Engineer: The target is a cupin with this sequence: MTTWPPPTRPRARTPERHAEGVPAMALTHTPAGAVFSARPLAAALGEARSYTLVRDPGLQIFRLVLQAGQSLHSHQVPERMVIQCIEGRFVFETMGRQLAMAPGDFCHIAAGEPHAVHAQEAASALVMLFAPTPTPTPTENPT

The starting design is a 73-residue minibinder: MSKAEKFFKLAEKFMEENGIQKLVINAEDEENLVFEFDVIRNGSMATLTAKRIGDEMVIFLEGKEIYREKLPQ

Backbone model:
Amino acid sequence: MTTWPPPTRPRARTPERHAEGVPAMALTHTPAGAVFSARPLAAALGEARSYTLVRDPGLQIFRLVLQAGQSLHSHQVPERMVIQCIEGRFVFETMGRQLAMAPGDFCHIAAGEPHAVHAQEAASALVMLFAPTPTPTPTENPT
Amino acid sequence: MSKAEKFFKLAEKFMEENGIQKLVINAEDEENLVFEFDVIRNGSMATLTAKRIGDEMVIFLEGKEIYREKLPQ
């Protein structure tokens, strides 16, 4: 069951009467240089839905929201992925492992790596997708 | 219920009936009834667009039309 996006954002009154040459994609993505927040949704979590924060060439960032008992079925993406648990808890299933994720935890996986997400309680995460590089690449530098 | 809300729910119904899991909304234009989602289908993430064309809802998956139906009056 899906609810309309939370009404806590004012409906933007977009007076773009004459900017109509191409349908404007009106969902606000965060432009470069603008600040967005991944703070916990807290009391709003139970009514929240997943939404996009950045969708640019080579970079996608979104907040994933799962309600209690909800899962994302196993799938893969062509991008390299980072996921960070923001609030609640979920299991990140990948690479034959079931990884418990708690607030503040990160995990990253290679492009094309199958994964699933299982939330036993309401949770949110920040997900970042990066265009894959065509060469084998990360040489870790110790810090 | 607004025209945009009815259209959005119709798109969601299509996704549910066809084993497409909505992941995140990427873009919306409530005035022109265009909604773009990233979805999970057949084990992969894909981009789905629901768009009004004339008196129909038309569904595109990865830019290719896969479905259309007449909108309720």

How does it sit?

Analyst: All structures and outcomes here are computed, so experiments might show something different. The binder's first strand pairs with the target backbone at Thr52. Binder Leu23, Val24 and Ile40 cover a patch around target Phe62 and Leu72, while binder Asn26, Glu36, Asp38 and Thr47 surround target Arg55. This design is our first reference, the best so far, on which variants are built.

Engineer: After E12L in the binder's first helix, does binding go down?

Analyst: No, predicted binding stays about level. Neither side chain holds a lasting target contact, though binder Ile25 loses its backbone pairing with target Thr52.

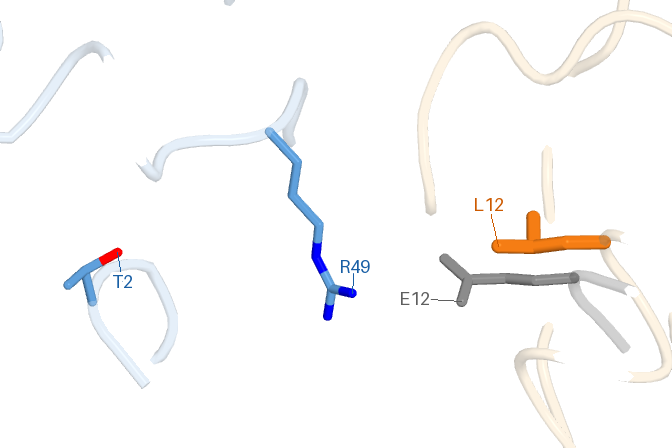
E12L near target Thr2 and Arg49, with the old side chain gray, the new orange and target residues blue. Each close-up shows one of several predicted models, with close polar atoms joined by dashes; the text follows the consensus of the predictions, so the two can differ.

Engineer: Identify the impact of D29S, in the first strand.

Analyst: Predicted binding strength decreases sharply. Binder Asp29 only grazes target Pro23, Ala24 and Ala26, so its contacts don't explain why the variant cannot be placed reliably.

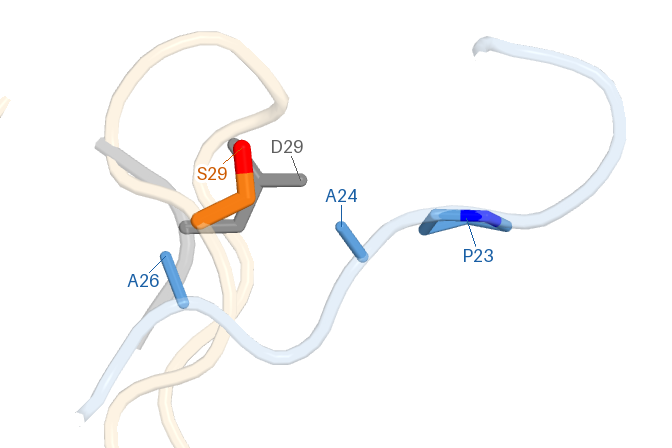
D29S overlaid on the reference pose, near target Pro23, Ala24 and Ala26.

Engineer: How do E5G, N26L, D29N and T47I together affect the bound state?

Analyst: It is greatly destabilised in the prediction, with no dependable placement. Binder Asn26 and Thr47 hydrogen-bond to target Thr52 and Arg55 respectively. Hydrophobic side chains cannot do that, but no single substitution can be blamed.

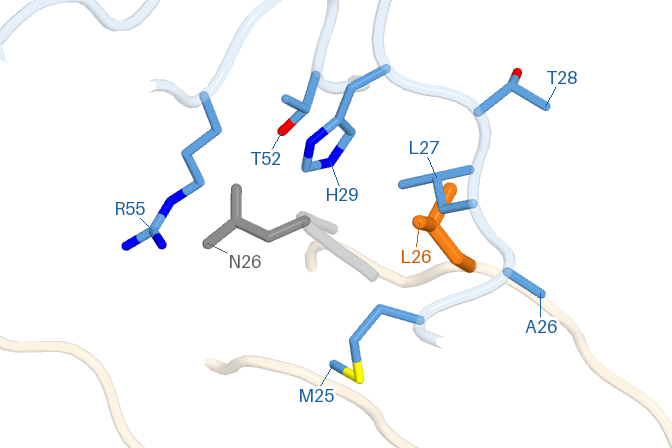
N26L overlaid on the reference pose, near target His29, Thr52 and Arg55.

Engineer: Does binding drop with E5I, in the first helix?

Analyst: No, it is expected to stay about level. Neither glutamate nor isoleucine engages the target consistently, though binder Ala27 loses contact with target Met25.

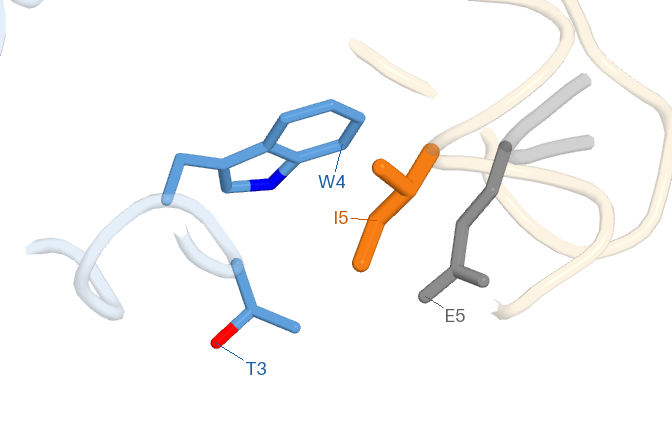
E5I near target Thr3 and Trp4.

Engineer: What does Q21R, in the first strand, do to binding strength?

Analyst: Computed strength falls steeply, and the pose becomes uncertain. Binder Gln21 hydrogen-bonds to the backbone of target Ser71 and His73 and rests against Leu72. The longer, charged arginine probably cannot reproduce that fit.

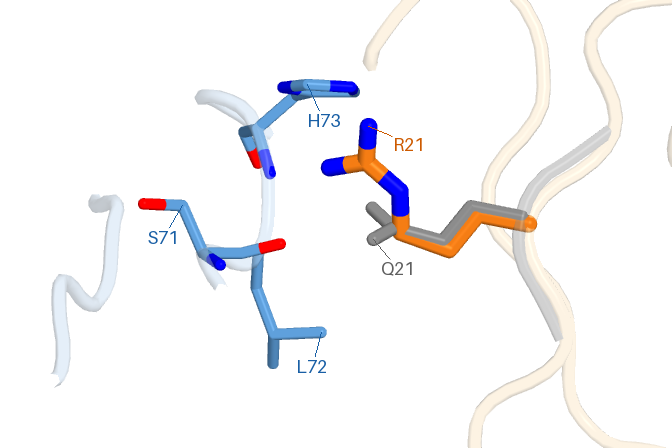
Q21R overlaid on the reference pose, near target Ser71, Leu72 and His73.

Engineer: How would you characterise the bound state with V24M?

Analyst: It is predicted to be destabilised. Binder Val24 nestles against target Ser50, Tyr51, Thr52 and Phe62. Methionine may be too long for that space, though its placement is unclear.

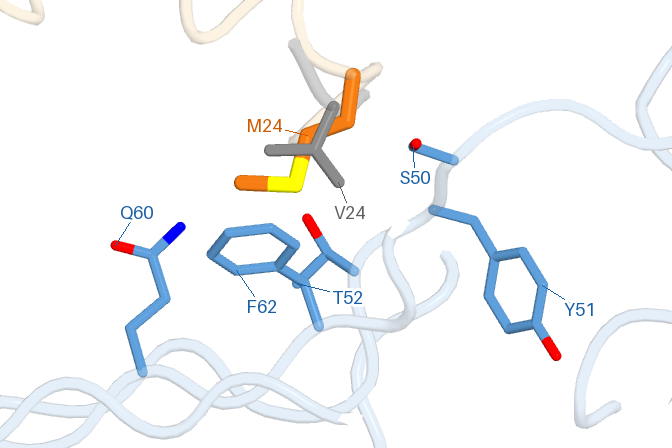
V24M near target Ser50, Tyr51, Thr52 and Phe62.

Engineer: After K22I, V24I, N26R and S44G, does binding go down?

Analyst: Yes, predicted binding goes down, and no clear pose emerges. Isoleucine enlarges binder Val24 beside target Phe62, and binder Arg26 would bring positive charge toward target Arg55. Either could hurt, but neither is isolated.

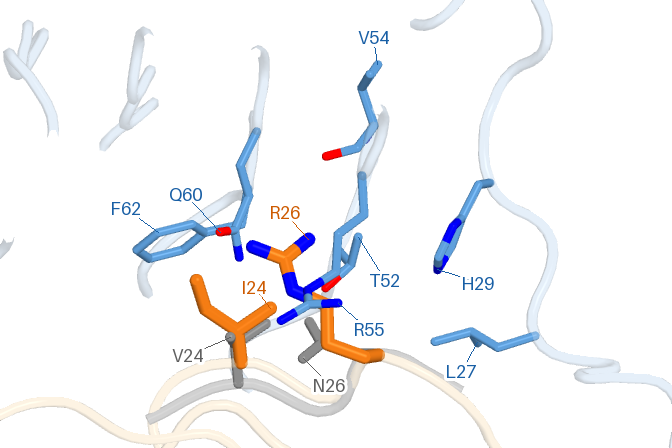
V24I and N26R overlaid on the reference pose, near target Thr52, Arg55 and Phe62.

Engineer: Identify the impact of N26Q alone.

Analyst: Modelled binding strength decreases. Glutamine hydrogen-bonds to target Thr52 and Arg55, but the backbone bond to target His29 disappears. The pose moves, and binder Thr47 loses its bond to target Arg55, suggesting the extra length fits poorly.

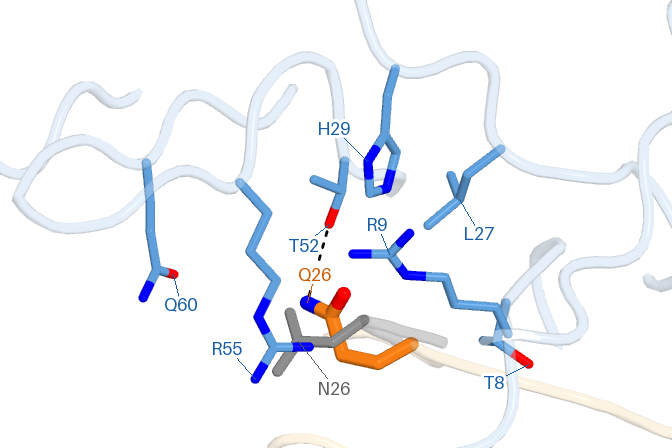
N26Q near target His29, Thr52 and Arg55.

Engineer: How does A27V, next along the strand, affect the bound state?

Analyst: It is essentially unaltered in the prediction. Valine leans on target Met25 just as alanine does. A new salt bridge from binder Glu28 to target Arg49 brings no clear benefit.

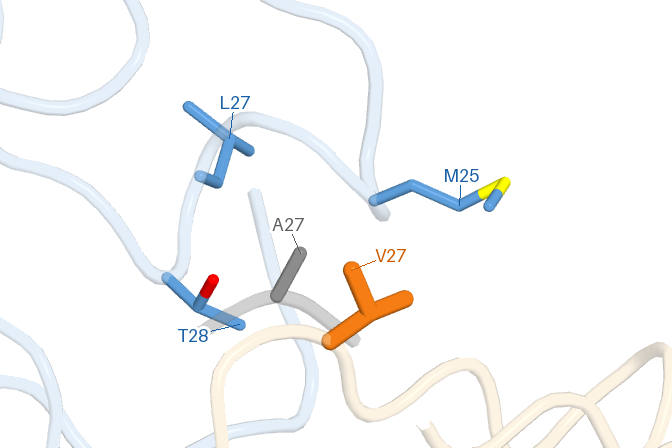
A27V near target Met25, Leu27 and Thr28.

Engineer: Does binding drop with I40M, in the second strand?

Analyst: Yes, predicted binding drops a long way. Binder Ile40 sits against target Leu72 and His75, while the variant finds no convincing pose. Both residues are hydrophobic, so the branched shape probably matters.

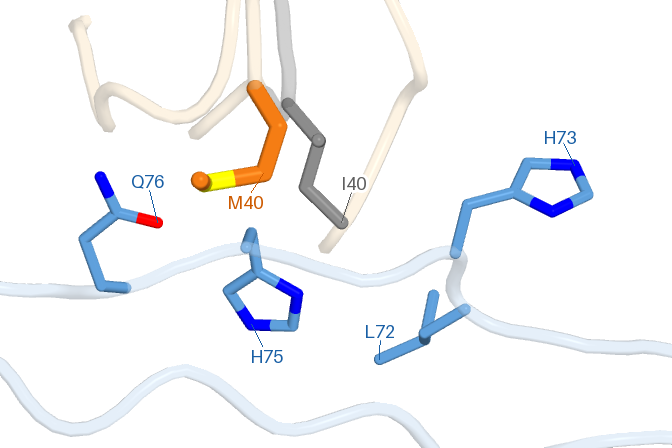
I40M near target Leu72 and His75.

Engineer: What does S44K, in the third strand, do to binding strength?

Analyst: Predicted strength increases, and this variant becomes the reference. Both residues merely brush target His75 and Gln76. The binder repositions and its Ala27 leaves target Met25, but the contacts don't explain the gain.

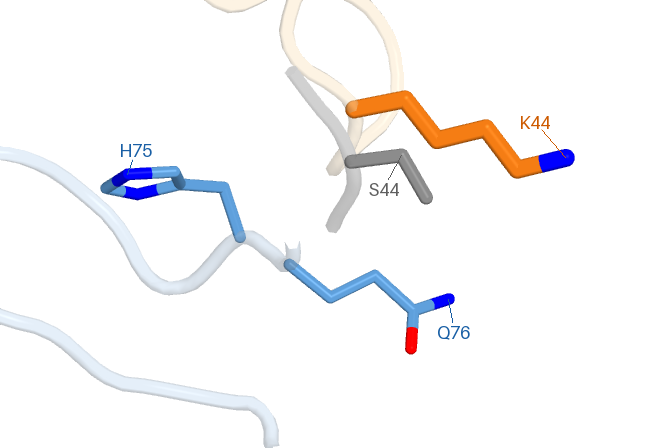
S44K near target His75 and Gln76.

Engineer: How would you characterise the bound state after adding N26H?

Analyst: The modelled complex is destabilised. Histidine bonds to target Arg55 but gives up the hydrogen bonds to target His29 and Thr52. The pose changes, perhaps to accommodate the ring, and binder Glu36 loses its salt bridge to that arginine.

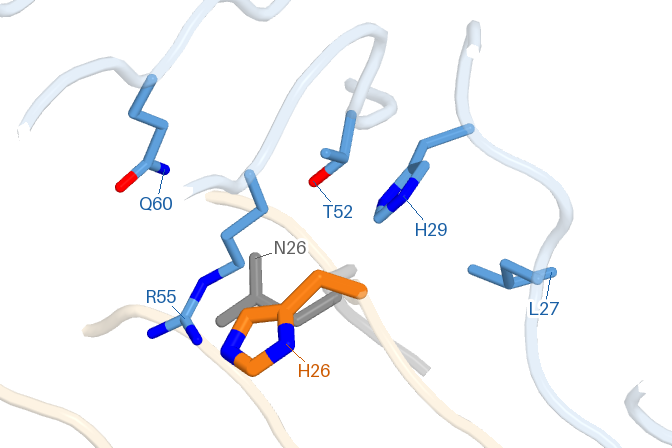
N26H near target His29, Thr52 and Arg55.

Engineer: After I25R, A27S, V34H and G43S, does binding go down?

Analyst: Yes, computed binding falls heavily, leaving no trustworthy pose. Binder Ile25 pairs backbones with target Ser50 and Thr52, as does the binder's loop residue Gly43 with target Gln76. Either pairing may be disturbed, but the four effects cannot be separated.

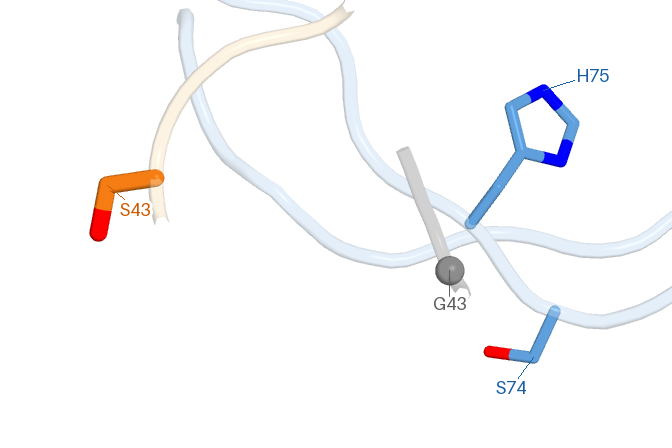
G43S overlaid on the reference pose, near target Ser74 and His75.

Engineer: Identify the impact of E31D, in a loop.

Analyst: Expected binding strength decreases. Binder Glu31 skims target Arg17, while the shorter aspartate has no regular partner. The pose shifts: binder Glu28 gains a salt bridge to target Arg9, but binder Ile40 leaves target Leu72, which may cost more.

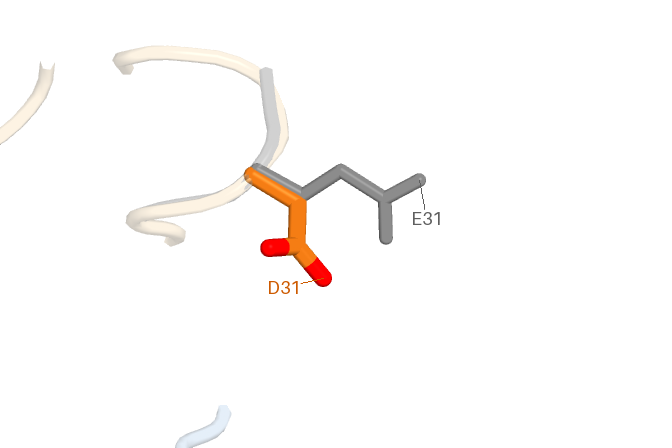
E31D with the reference binder overlaid on the new pose and no target residue close enough to draw.

Engineer: How do K22M, N26D, A27G and Y67H affect the bound state?

Analyst: It is predicted to be stabilised, and all four join S44K in the reference. Binder Asp26 keeps the bonds to target His29 and Thr52 and adds a salt bridge to target Arg55. Gaining charge without length plausibly helps, though it isn't isolated, and the other three make little or no contact. As the pose adjusts, binder Glu12 bridges to target Arg49, while binder Glu36 loses its bridge to target Arg55.

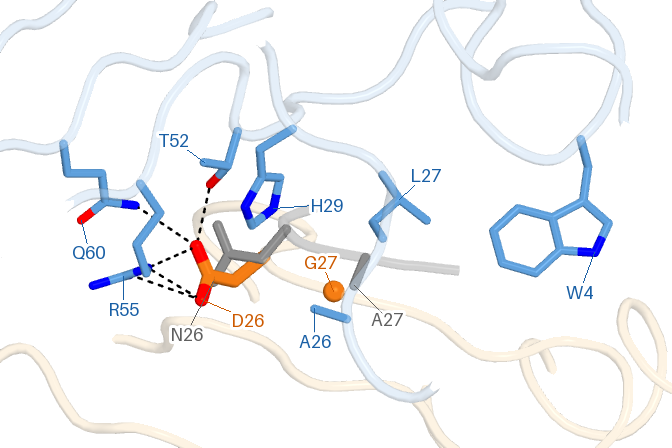
N26D and A27G near target Leu27, His29, Thr52 and Arg55.

Engineer: Does binding drop with I25L?

Analyst: Yes, predicted binding goes down. Binder Ile25 lies against target Arg49 and Tyr51 and pairs backbones with target Ser50 and Thr52. Leucine makes only glancing contact, and new helix contacts with target Trp4 and Pro5 don't compensate. Isoleucine's branch near the backbone probably suits the strand better.

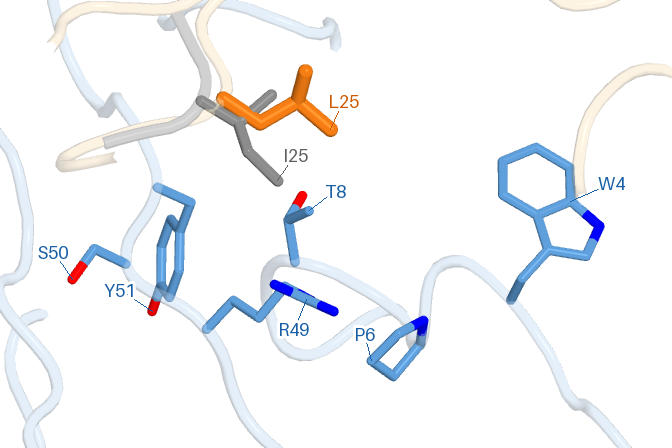
I25L near target Arg49, Ser50 and Tyr51.

Engineer: What does D26L do to binding strength?

Analyst: Computed strength decreases. Leucine still touches target Arg55 but loses the salt bridge and the hydrogen bonds to target His29 and Thr52. Packing alone seems insufficient at this polar site.

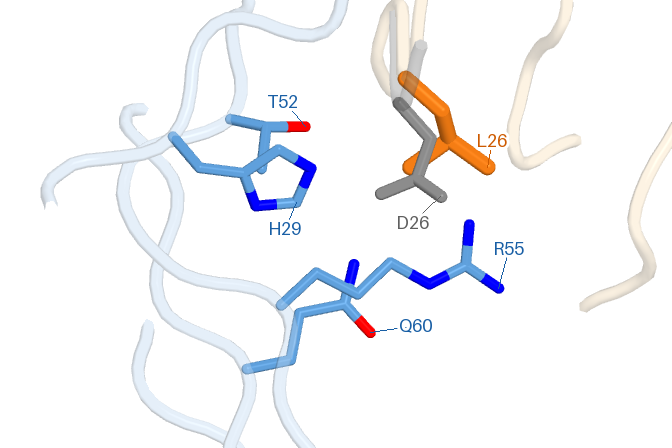
D26L near target His29, Thr52 and Arg55.

Engineer: How would you characterise the bound state with D38N, in the second strand?

Analyst: It is stabilised in the prediction, making this the reference. Asparagine trades the salt bridge with target Arg55 for a hydrogen bond and still bonds to target Gln60. With binder Asp26 already pairing with that arginine, another charge may be unnecessary. Binder Glu30 also gains contact with target Trp4 and a salt bridge to target Arg9.

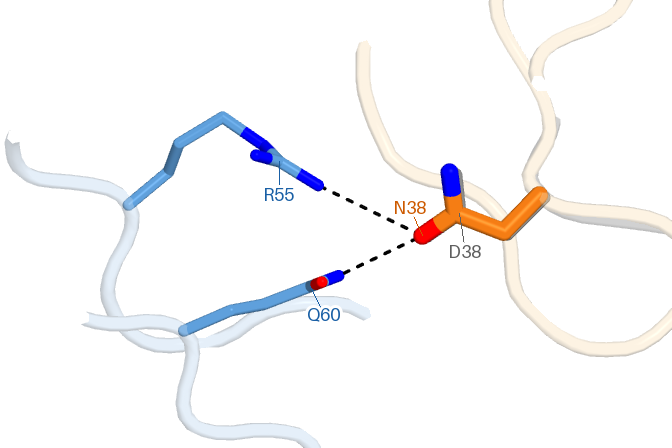
D38N near target Arg55 and Gln60.

Engineer: After E12L, E28S, K44R and M45F, does binding go down?

Analyst: Yes, predicted binding goes down sharply. Binder positions 12 and 28 lose salt bridges to target Arg49 and Arg9 respectively, while 44 and 45 keep similar contacts. The binder shifts, its Glu30 leaving target Arg9 and its Ile40 leaving target Leu72. Lost charge pairing is plausible but unproven as the cause. E12L alone is neutral in the starting design, where it has no bridge to break.

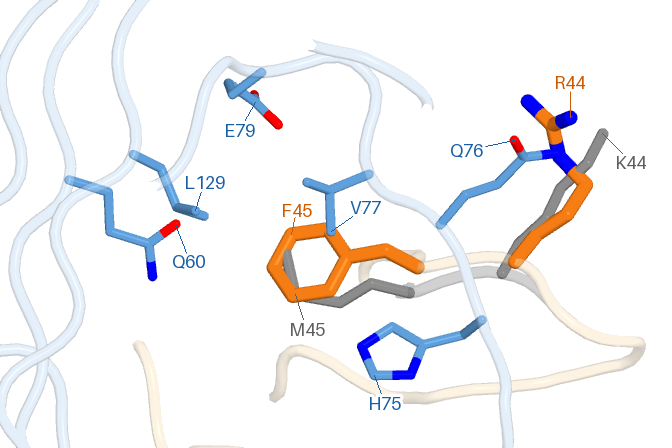
M45F and K44R near target His75, Gln76, Val77 and Leu129.

Engineer: Which design is best overall?

Analyst: The one carrying K22M, N26D, A27G, D38N, S44K and Y67H. It is predicted to bind far better than the start, with a confidently modelled interface. Its sequence is: MSKAEKFFKLAEKFMEENGIQMLVIDGEDEENLVFEFNVIRNGKMATLTAKRIGDEMVIFLEGKEIHREKLPQ

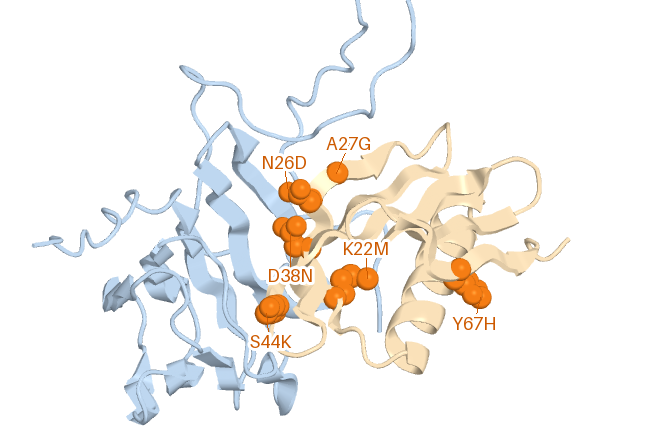
The final complex, with the target pale blue, the binder pale orange and side chains that differ from the start as orange spheres.

Engineer: What does this target want from a binder?

Analyst: The predictions favor a strand paired with target Ser50 and Thr52, plus backbone bonds from binder Gly43 and Met45 to target Gln76. They favor branched hydrophobic residues at binder Val24, Ile25 and Ile40, and glutamine at 21 to reach the target backbone. Facing target Arg55, they prefer short polar side chains, with binder Asp26 alongside a neutral Asn38. Binder glutamates at 12, 28 and 30 complement target Arg49 and Arg9.

They disfavor methionine at binder positions 24 and 40, leucine at 25, arginine at 21, and larger or hydrophobic residues at 26. They also prefer binder Asp29, Glu31 and Lys44 to the alternatives tried singly, so a position with faint contacts is not necessarily free to change.